# Shaping a minibinder against a cupin domain

The target is a cupin type-2 domain-containing protein, possibly just one domain of it. The site of interest spans strands and loops, where acidic side chains lie beside nonpolar ones.

Target sequence: MQQLPTFPTISPDDGVERTVLSEAPELMVVSFRFKTGAEGKLHSHPHVQSTYVASGSFRFYRDGEAYDLQKGDSLVVPGHIEHGCLCLEEGELIDCFTPRRDDFL

Our starting binder, a helical design of 94 residues: SSSYAGLSEEEKKKVAAKRLLKLYKNDPEFARRQFKDLVERAAKEGGVDPKEAEKEFEKFYKKLEKDPSEKPFINFANLLKKLSPEFFKSFVGQ

Co-folded model of the target and the binder:
């Protein structure tokens, strides 16, 4: 039985944990876990991102618009579009990137 | 077809200004924290005194409160570029 690669958990900011779950040059899946009140800092990147709410609730900001997201909700952030979030209830975002985020490796 | 990568720096500044204005109008408390954080990050990368960067941020934010339009955000983009050209390029997107 072959084992899947594992990646370290790091804290990019207070109340936030990041773990790469899987990756290839074309695609990467990342877990972001947030404490209540923690924020995903506003930023942009060339990668297209799809964000899925695995648990909790978030106010997600994309292109200056605000979206209240709950478990099961998902949205796409096109390349170069500014985004961030505020965790309203402790939870997890699953972010998918294409191409992969080399800066997370 | 046009792409974001084909935009001039001035066009990228205008796109960023529109987005930041929408963020400010949708959630001014969150926006203020993020704008302050952006200035702090740019200043750190550019080696600028944090007290000077905070003074520039407060000057920008006062103008924004008086004139909540794209113009203060064009000035904000120029402030980020002044603090760190590399941070600015990353922020507006490559």
């Amino acid at each position: 039985m072959q084992q899947l690669p594992t990646f370290p958990t790091i804290s990019p900011d207070d109340g936030v944990e990041r773990t790469v779950l899987s990756e290839a040059p074309e695609l990467m899946v990342v877990s972001f876990r947030f404490k209540t009140g923690a924020e995903g800092k506003l930023h942009s990147h060339p990668h297209v991102q799809s964000t899925y709410v695995a648990s909790g609730s978030f106010r997600f900001y994309r292109d200056g618009e605000a979206y209240d997201l709950q478990k099961g909700d998902s949205l796409v952030v096109p390349g170069h579009i500014e985004h961030g979030c505020l965790c309203l209830e402790e939870g997890e975002l699953i972010d998918c990137f294409t191409p992969r985020r080399d800066d997370f490796l | 077809s046009s792409s974001y990568a084909g935009l001039s720096e001035e066009e990228k500044k205008k796109v960023a200004a529109k987005r930041l204005l929408k963020l400010y109008k949708n959630d001014p408390e969150f926006a203020r924290r993020q704008f302050k954080d952006l200035v702090e990050r740019a200043a750190k990368e550019g080696g600028v005194d944090p007290k000077e960067a905070e003074k520039e941020f407060e000057k920008f934010y006062k103008k924004l409160e008086k004139d909540p339009s794209e113009k203060p955000f064009i000035n904000f983009a120029n402030l980020l570029k002044k603090l760190s050209p590399e941070f600015f390029k990353s922020f507006v997107g490559q």

Every structure and every effect on binding here comes from computational prediction, with nothing measured. Mutations always refer to the binder, and each variant is compared with the baseline, the best design so far.

## The binder's helices and a connecting loop

The starting design has no reliable placement on the target, so we cannot say what loop residue D27 or helix 5 residue F91 touches. Would D27F/F91Y hurt binding? Yes, it is predicted to. The variant cannot be placed either, leaving no contacts to explain why.

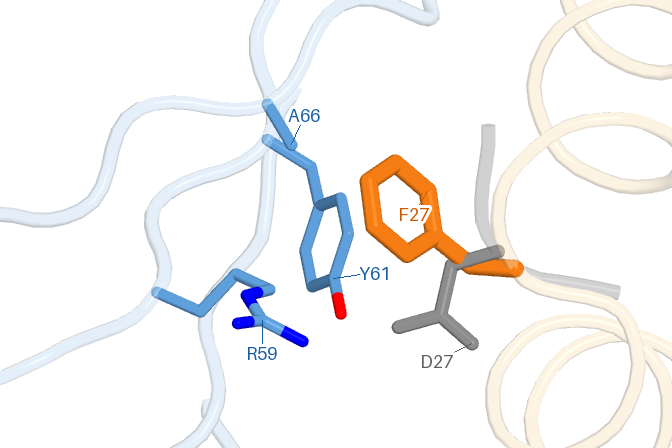
D27F near target R59, Y61 and A66, with the old side chain gray, the new one orange and target residues blue. Each close-up shows one of several predicted models, with close polar atoms joined by dashes; only those that persist from model to model count as bonds in the text.

Binder R19 in helix 1 and Q34 in helix 2 also lack known partners. Does R19H/Q34R loosen the hold? Yes, the predicted hold weakens. With the placement still uncertain, the cause stays open.

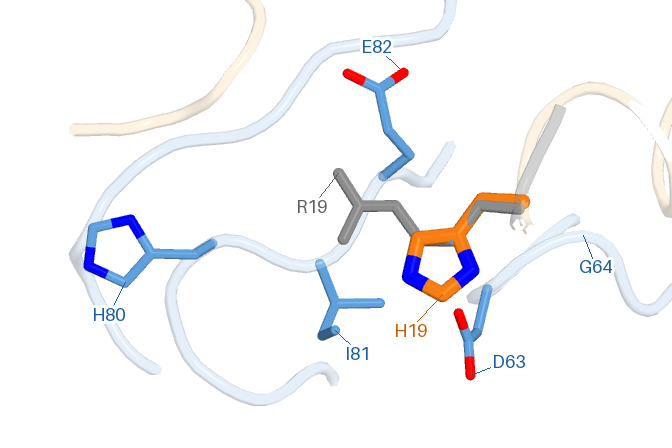
R19H with target D63, G64, H80, I81 and E82.

What does A16L/K22R, at two equally unplaced helix 1 positions, do to affinity? It raises predicted affinity greatly and becomes the baseline. Binder L16 rests against target E82. Binder R22 lies along target D63, G64 and E65, forming salt bridges with both acids and a hydrogen bond to the D63 backbone. Arginine plausibly suits this acidic turn, though either mutation could drive the gain.

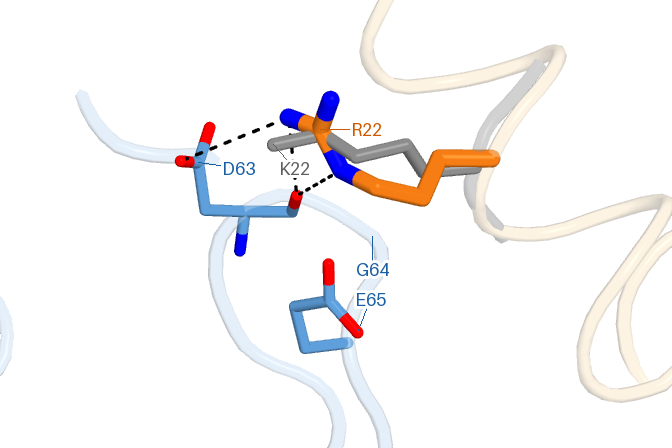
K22R with target D63, G64 and E65.

In helix 2, L38 only grazes target L42. Would L38Y outcompete the baseline? No, it is expected to lose. The tyrosine packs against target L42 and E82 and hydrogen-bonds to E82. However, E82 loses its salt bridge with binder R19 and its contact with binder L16, while binder R41 stops packing against target K41. The new contacts may displace more valuable ones.

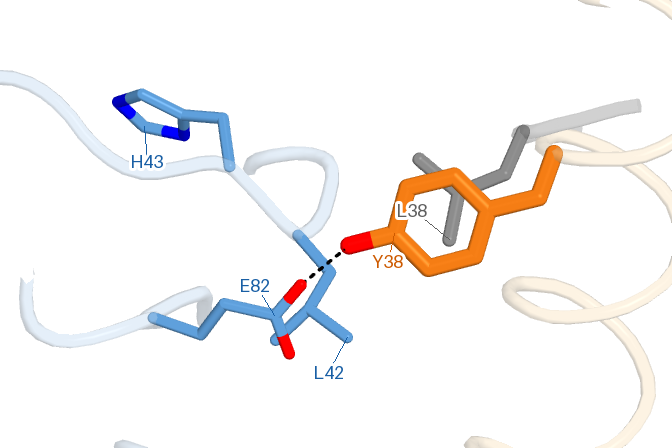
L38Y with target L42, H43 and E82.

## Around the target's acidic turn

Binder N26 hydrogen-bonds to target E65 and the G64 backbone, while binder D27 touches and hydrogen-bonds to target Y61. Is N26L/D27G at least as good as the baseline? No, it is predicted to fall short. Leucine merely leans on target E65, and glycine has no lasting partner. The missing hydrogen bonds are a likely cost, although contacts also shift around target H80 to E82.

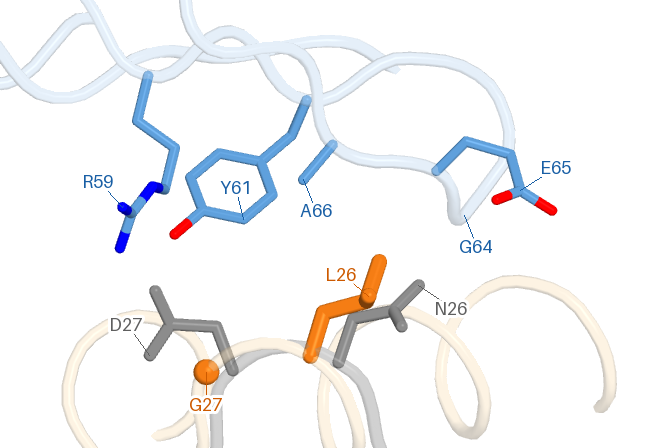
N26L/D27G with target R59, Y61, G64, E65 and A66.

Now take N26 alone, at the end of helix 1, with those same bonds to target G64 and E65. What affinity change should we expect from N26T? A predicted increase, and we carry it forward. Threonine keeps the backbone bond and packs against target E65 and A66. Offering both a hydroxyl and a methyl group apparently outweighs losses nearby, including binder R22's salt bridge to E65.

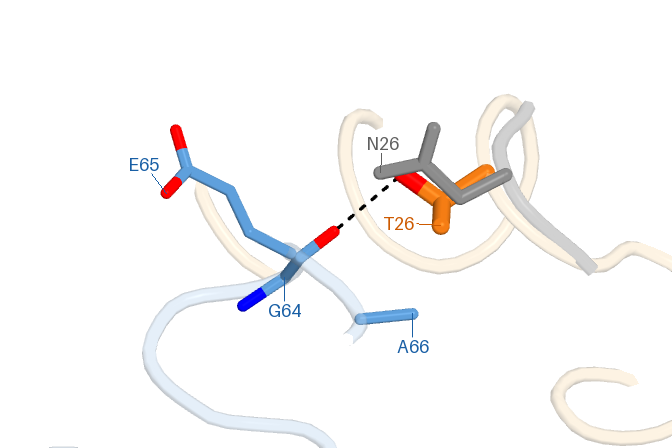
N26T with target G64, E65 and A66.

## Helix 2 and the other helices

With T26 in place, binder L38 still just brushes target L42. Would L38Y hurt now? Yes, it is predicted to hurt again. Tyrosine hydrogen-bonds to target E82 and the L42 backbone, but binder L16's packing and R19's salt bridge with E82 disappear again, suggesting competition for that glutamate.

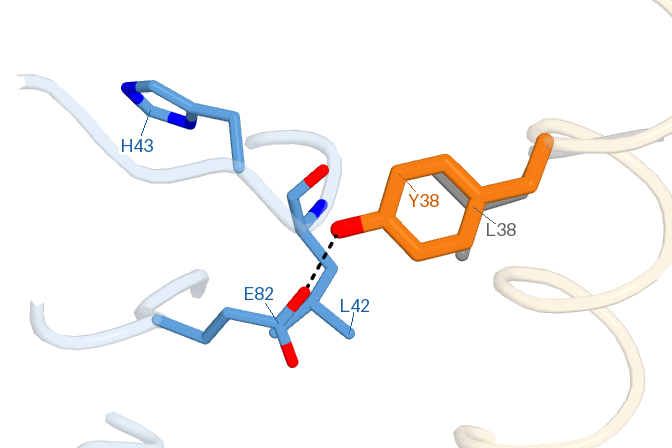
L38Y in the T26 background, with target L42, H43 and E82.

Binder P85, in helix 5, has no lasting target contact. Does P85E reduce the hold? No, the modelled hold is about the same, and the baseline stays. Glutamate finds no partner either, which probably explains the indifference.

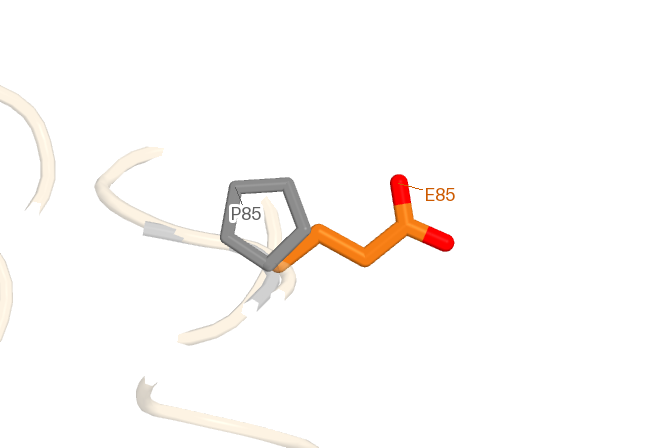
P85E, with no target residue near enough to draw.

In helix 2, F30 sits against target E39, Y61 and C85. What does F30L do to affinity? It lowers predicted affinity sharply, and the binder can no longer be placed reliably. Leucine is also hydrophobic, so the size and flat shape of the ring seem to matter.

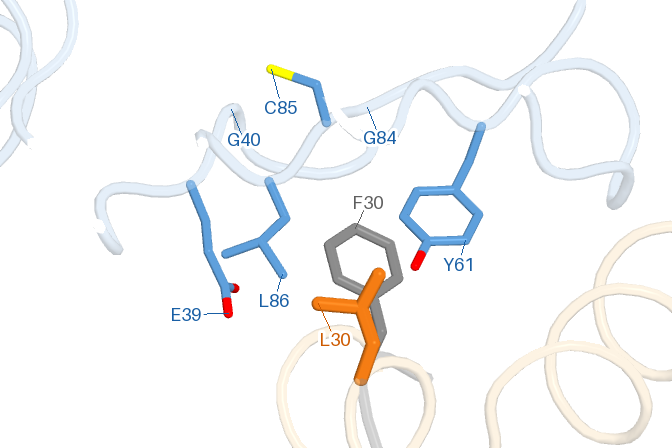
F30L with target E39, G40, Y61, G84, C85 and L86.

Back in helix 1, L16 touches target E82, and R22 engages target D63 and G64. Would L16F/R22K outcompete the baseline? Probably not: they look evenly matched in the prediction, so we keep L16 and R22. Phenylalanine hardly reaches E82, while lysine preserves the salt bridge and backbone hydrogen bond to D63. Either positive side chain seems workable here.

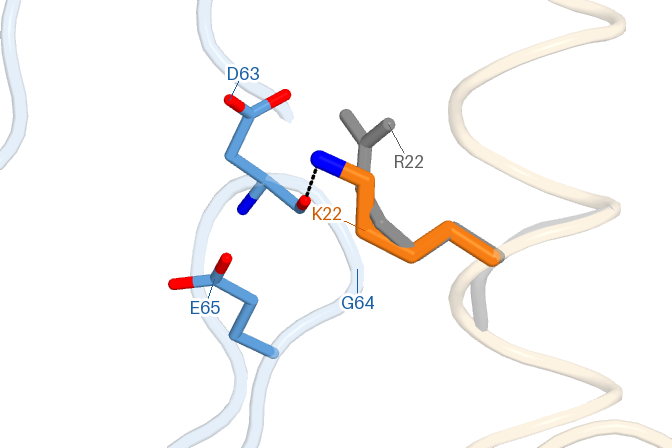
R22K with target D63, G64 and E65.

## The binder's N-terminus and helix 2

Binder S2 has no steady partner, and L38 skims target L42. Does S2V/L38Y at least match the baseline? No, it is computed to fall short. Valine stays unengaged, and tyrosine again contacts target L42 and E82. Binder Y4, L16 and L23 lose packing against target H80, E82 and L42, respectively. No salt bridge is lost this time, so disturbed neighbors in general better explain the L38Y results.

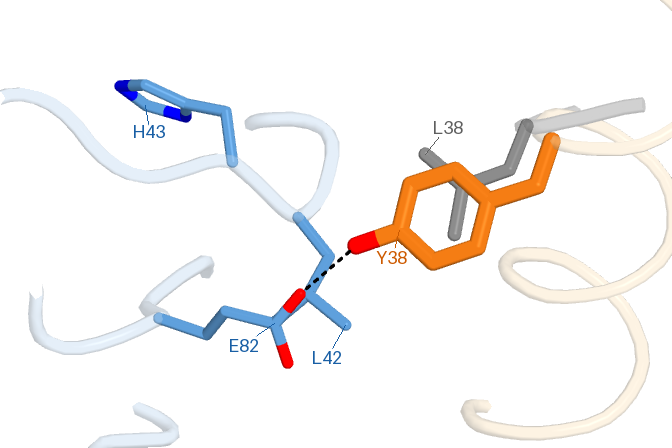
L38Y from S2V/L38Y, with target L42, H43 and E82.

Neither S1 nor S2, in the binder's opening loop, holds onto the target. What affinity change do we expect from S1M/S2V? A predicted increase, giving a new baseline. Methionine lies against target R62, D63, P78 and I81, while valine grazes target H80 and I81. Binder Y4 gains packing and a hydrogen bond with target E82 as binder L16 loses its contact there. The long, flexible methionine may anchor the terminus, but its effect is not isolated.

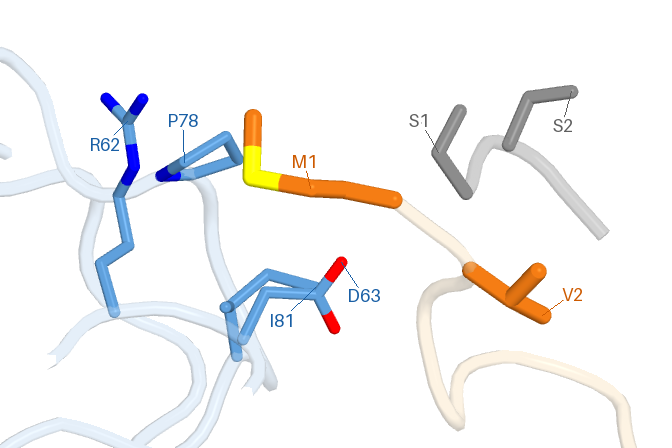
S1M/S2V, with the old binder laid onto the new pose beside target R62, D63, P78 and I81.

Binder F30 rests on target E39, Y61 and C85. Binder R41 touches the like-charged target K41 and hydrogen-bonds to the target's L42 backbone. Would F30D/R41K hurt? Yes, severely in the prediction, and no dependable placement remains. Swapping a ring for a negative charge beside target E39 is the likelier cause, given F30L, though R41K may contribute.

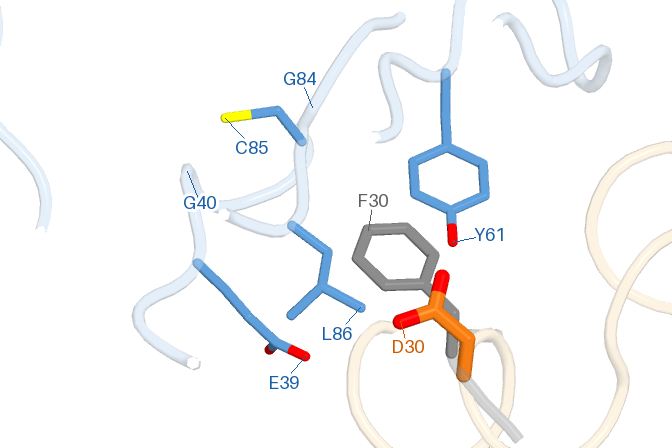
F30D, with the variant laid onto the earlier pose beside target E39, G40, Y61, G84, C85 and L86.

In helix 2, D37 packs against target K41 and forms a salt bridge with it. Does D37W weaken the hold? No, the predicted hold becomes firmer, and we keep the mutation. Tryptophan packs against the same lysine, while binder R41 loses its packing there and its backbone hydrogen bond. A broad ring against lysine's hydrocarbon stem may be worth more than the charge pair.

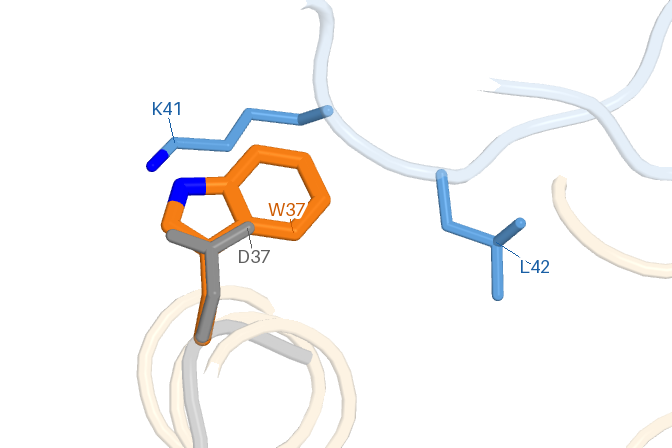
D37W with target K41 and L42.

Binder M1 now touches target R62, D63, P78 and I81, and W37 touches target K41. What does M1S/W37N do to affinity? It lowers predicted affinity greatly. Serine hydrogen-bonds to target D63 and touches I81, and asparagine still meets target K41. Binder R41 returns beside that like charge, and binder R19 loses packing against target D63 and E82. Small polar residues probably cover too little surface, though we cannot divide the blame.

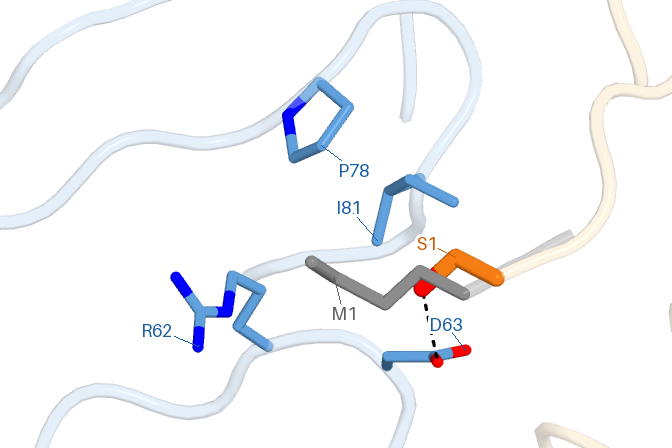
M1S with target R62, D63, P78 and I81.

Consider M1 on that same patch, together with F30 on target E39, Y61 and C85. Would M1S/F30W outcompete the baseline? No, it is predicted to lose by a wide margin. Serine retains only target I81. Tryptophan keeps target Y61 and C85 but trades E39 for L42 and G84, and binder R19 loses packing against target D63, I81 and E82. The bulkier ring may shift the binder, the serine may free the terminus, or both.

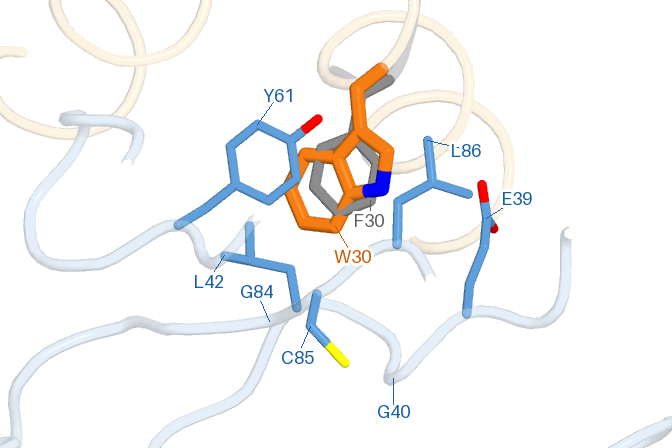
F30W with target E39, G40, L42, Y61, G84, C85 and L86.

## The whole interface

The best design carries S1M/S2V/A16L/K22R/N26T/D37W. It has a confidently modelled interface and is predicted to bind far better than the start.

Final sequence: MVSYAGLSEEEKKKVLAKRLLRLYKTDPEFARRQFKWLVERAAKEGGVDPKEAEKEFEKFYKKLEKDPSEKPFINFANLLKKLSPEFFKSFVGQ

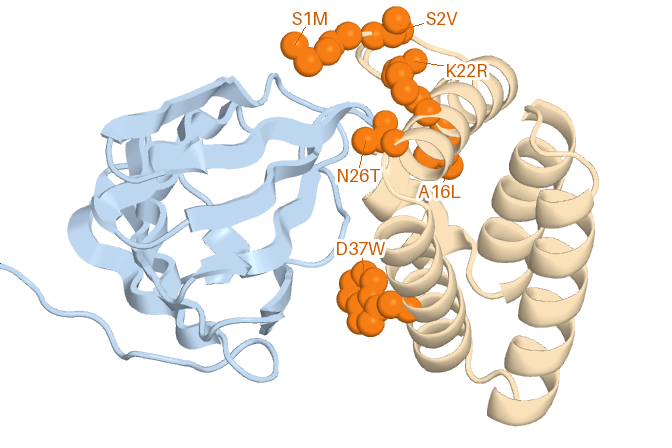
The final complex, with the target pale blue, the binder pale orange and side chains that differ from the start as orange spheres.

So what does this target want? Along its acidic loops, the predictions favor positive side chains: binder R19 bridging target D63 and E82, and arginine or probably lysine at binder position 22. At position 26 they favor threonine, which combines packing with a backbone hydrogen bond.

They also favor well-fitted nonpolar surfaces: phenylalanine at binder position 30 against target Y61 and C85, tryptophan at 37 against target K41, and an opening methionine and valine near target I81. Binder Y4, L23, D27, R33, Q34 and F91 complete the modelled interface, though none is tested alone.

The predictions argue against replacing binder F30, putting tyrosine at 38, stripping the hydrogen bonds from 26 and 27 together, or shrinking both 1 and 37 to small polar residues.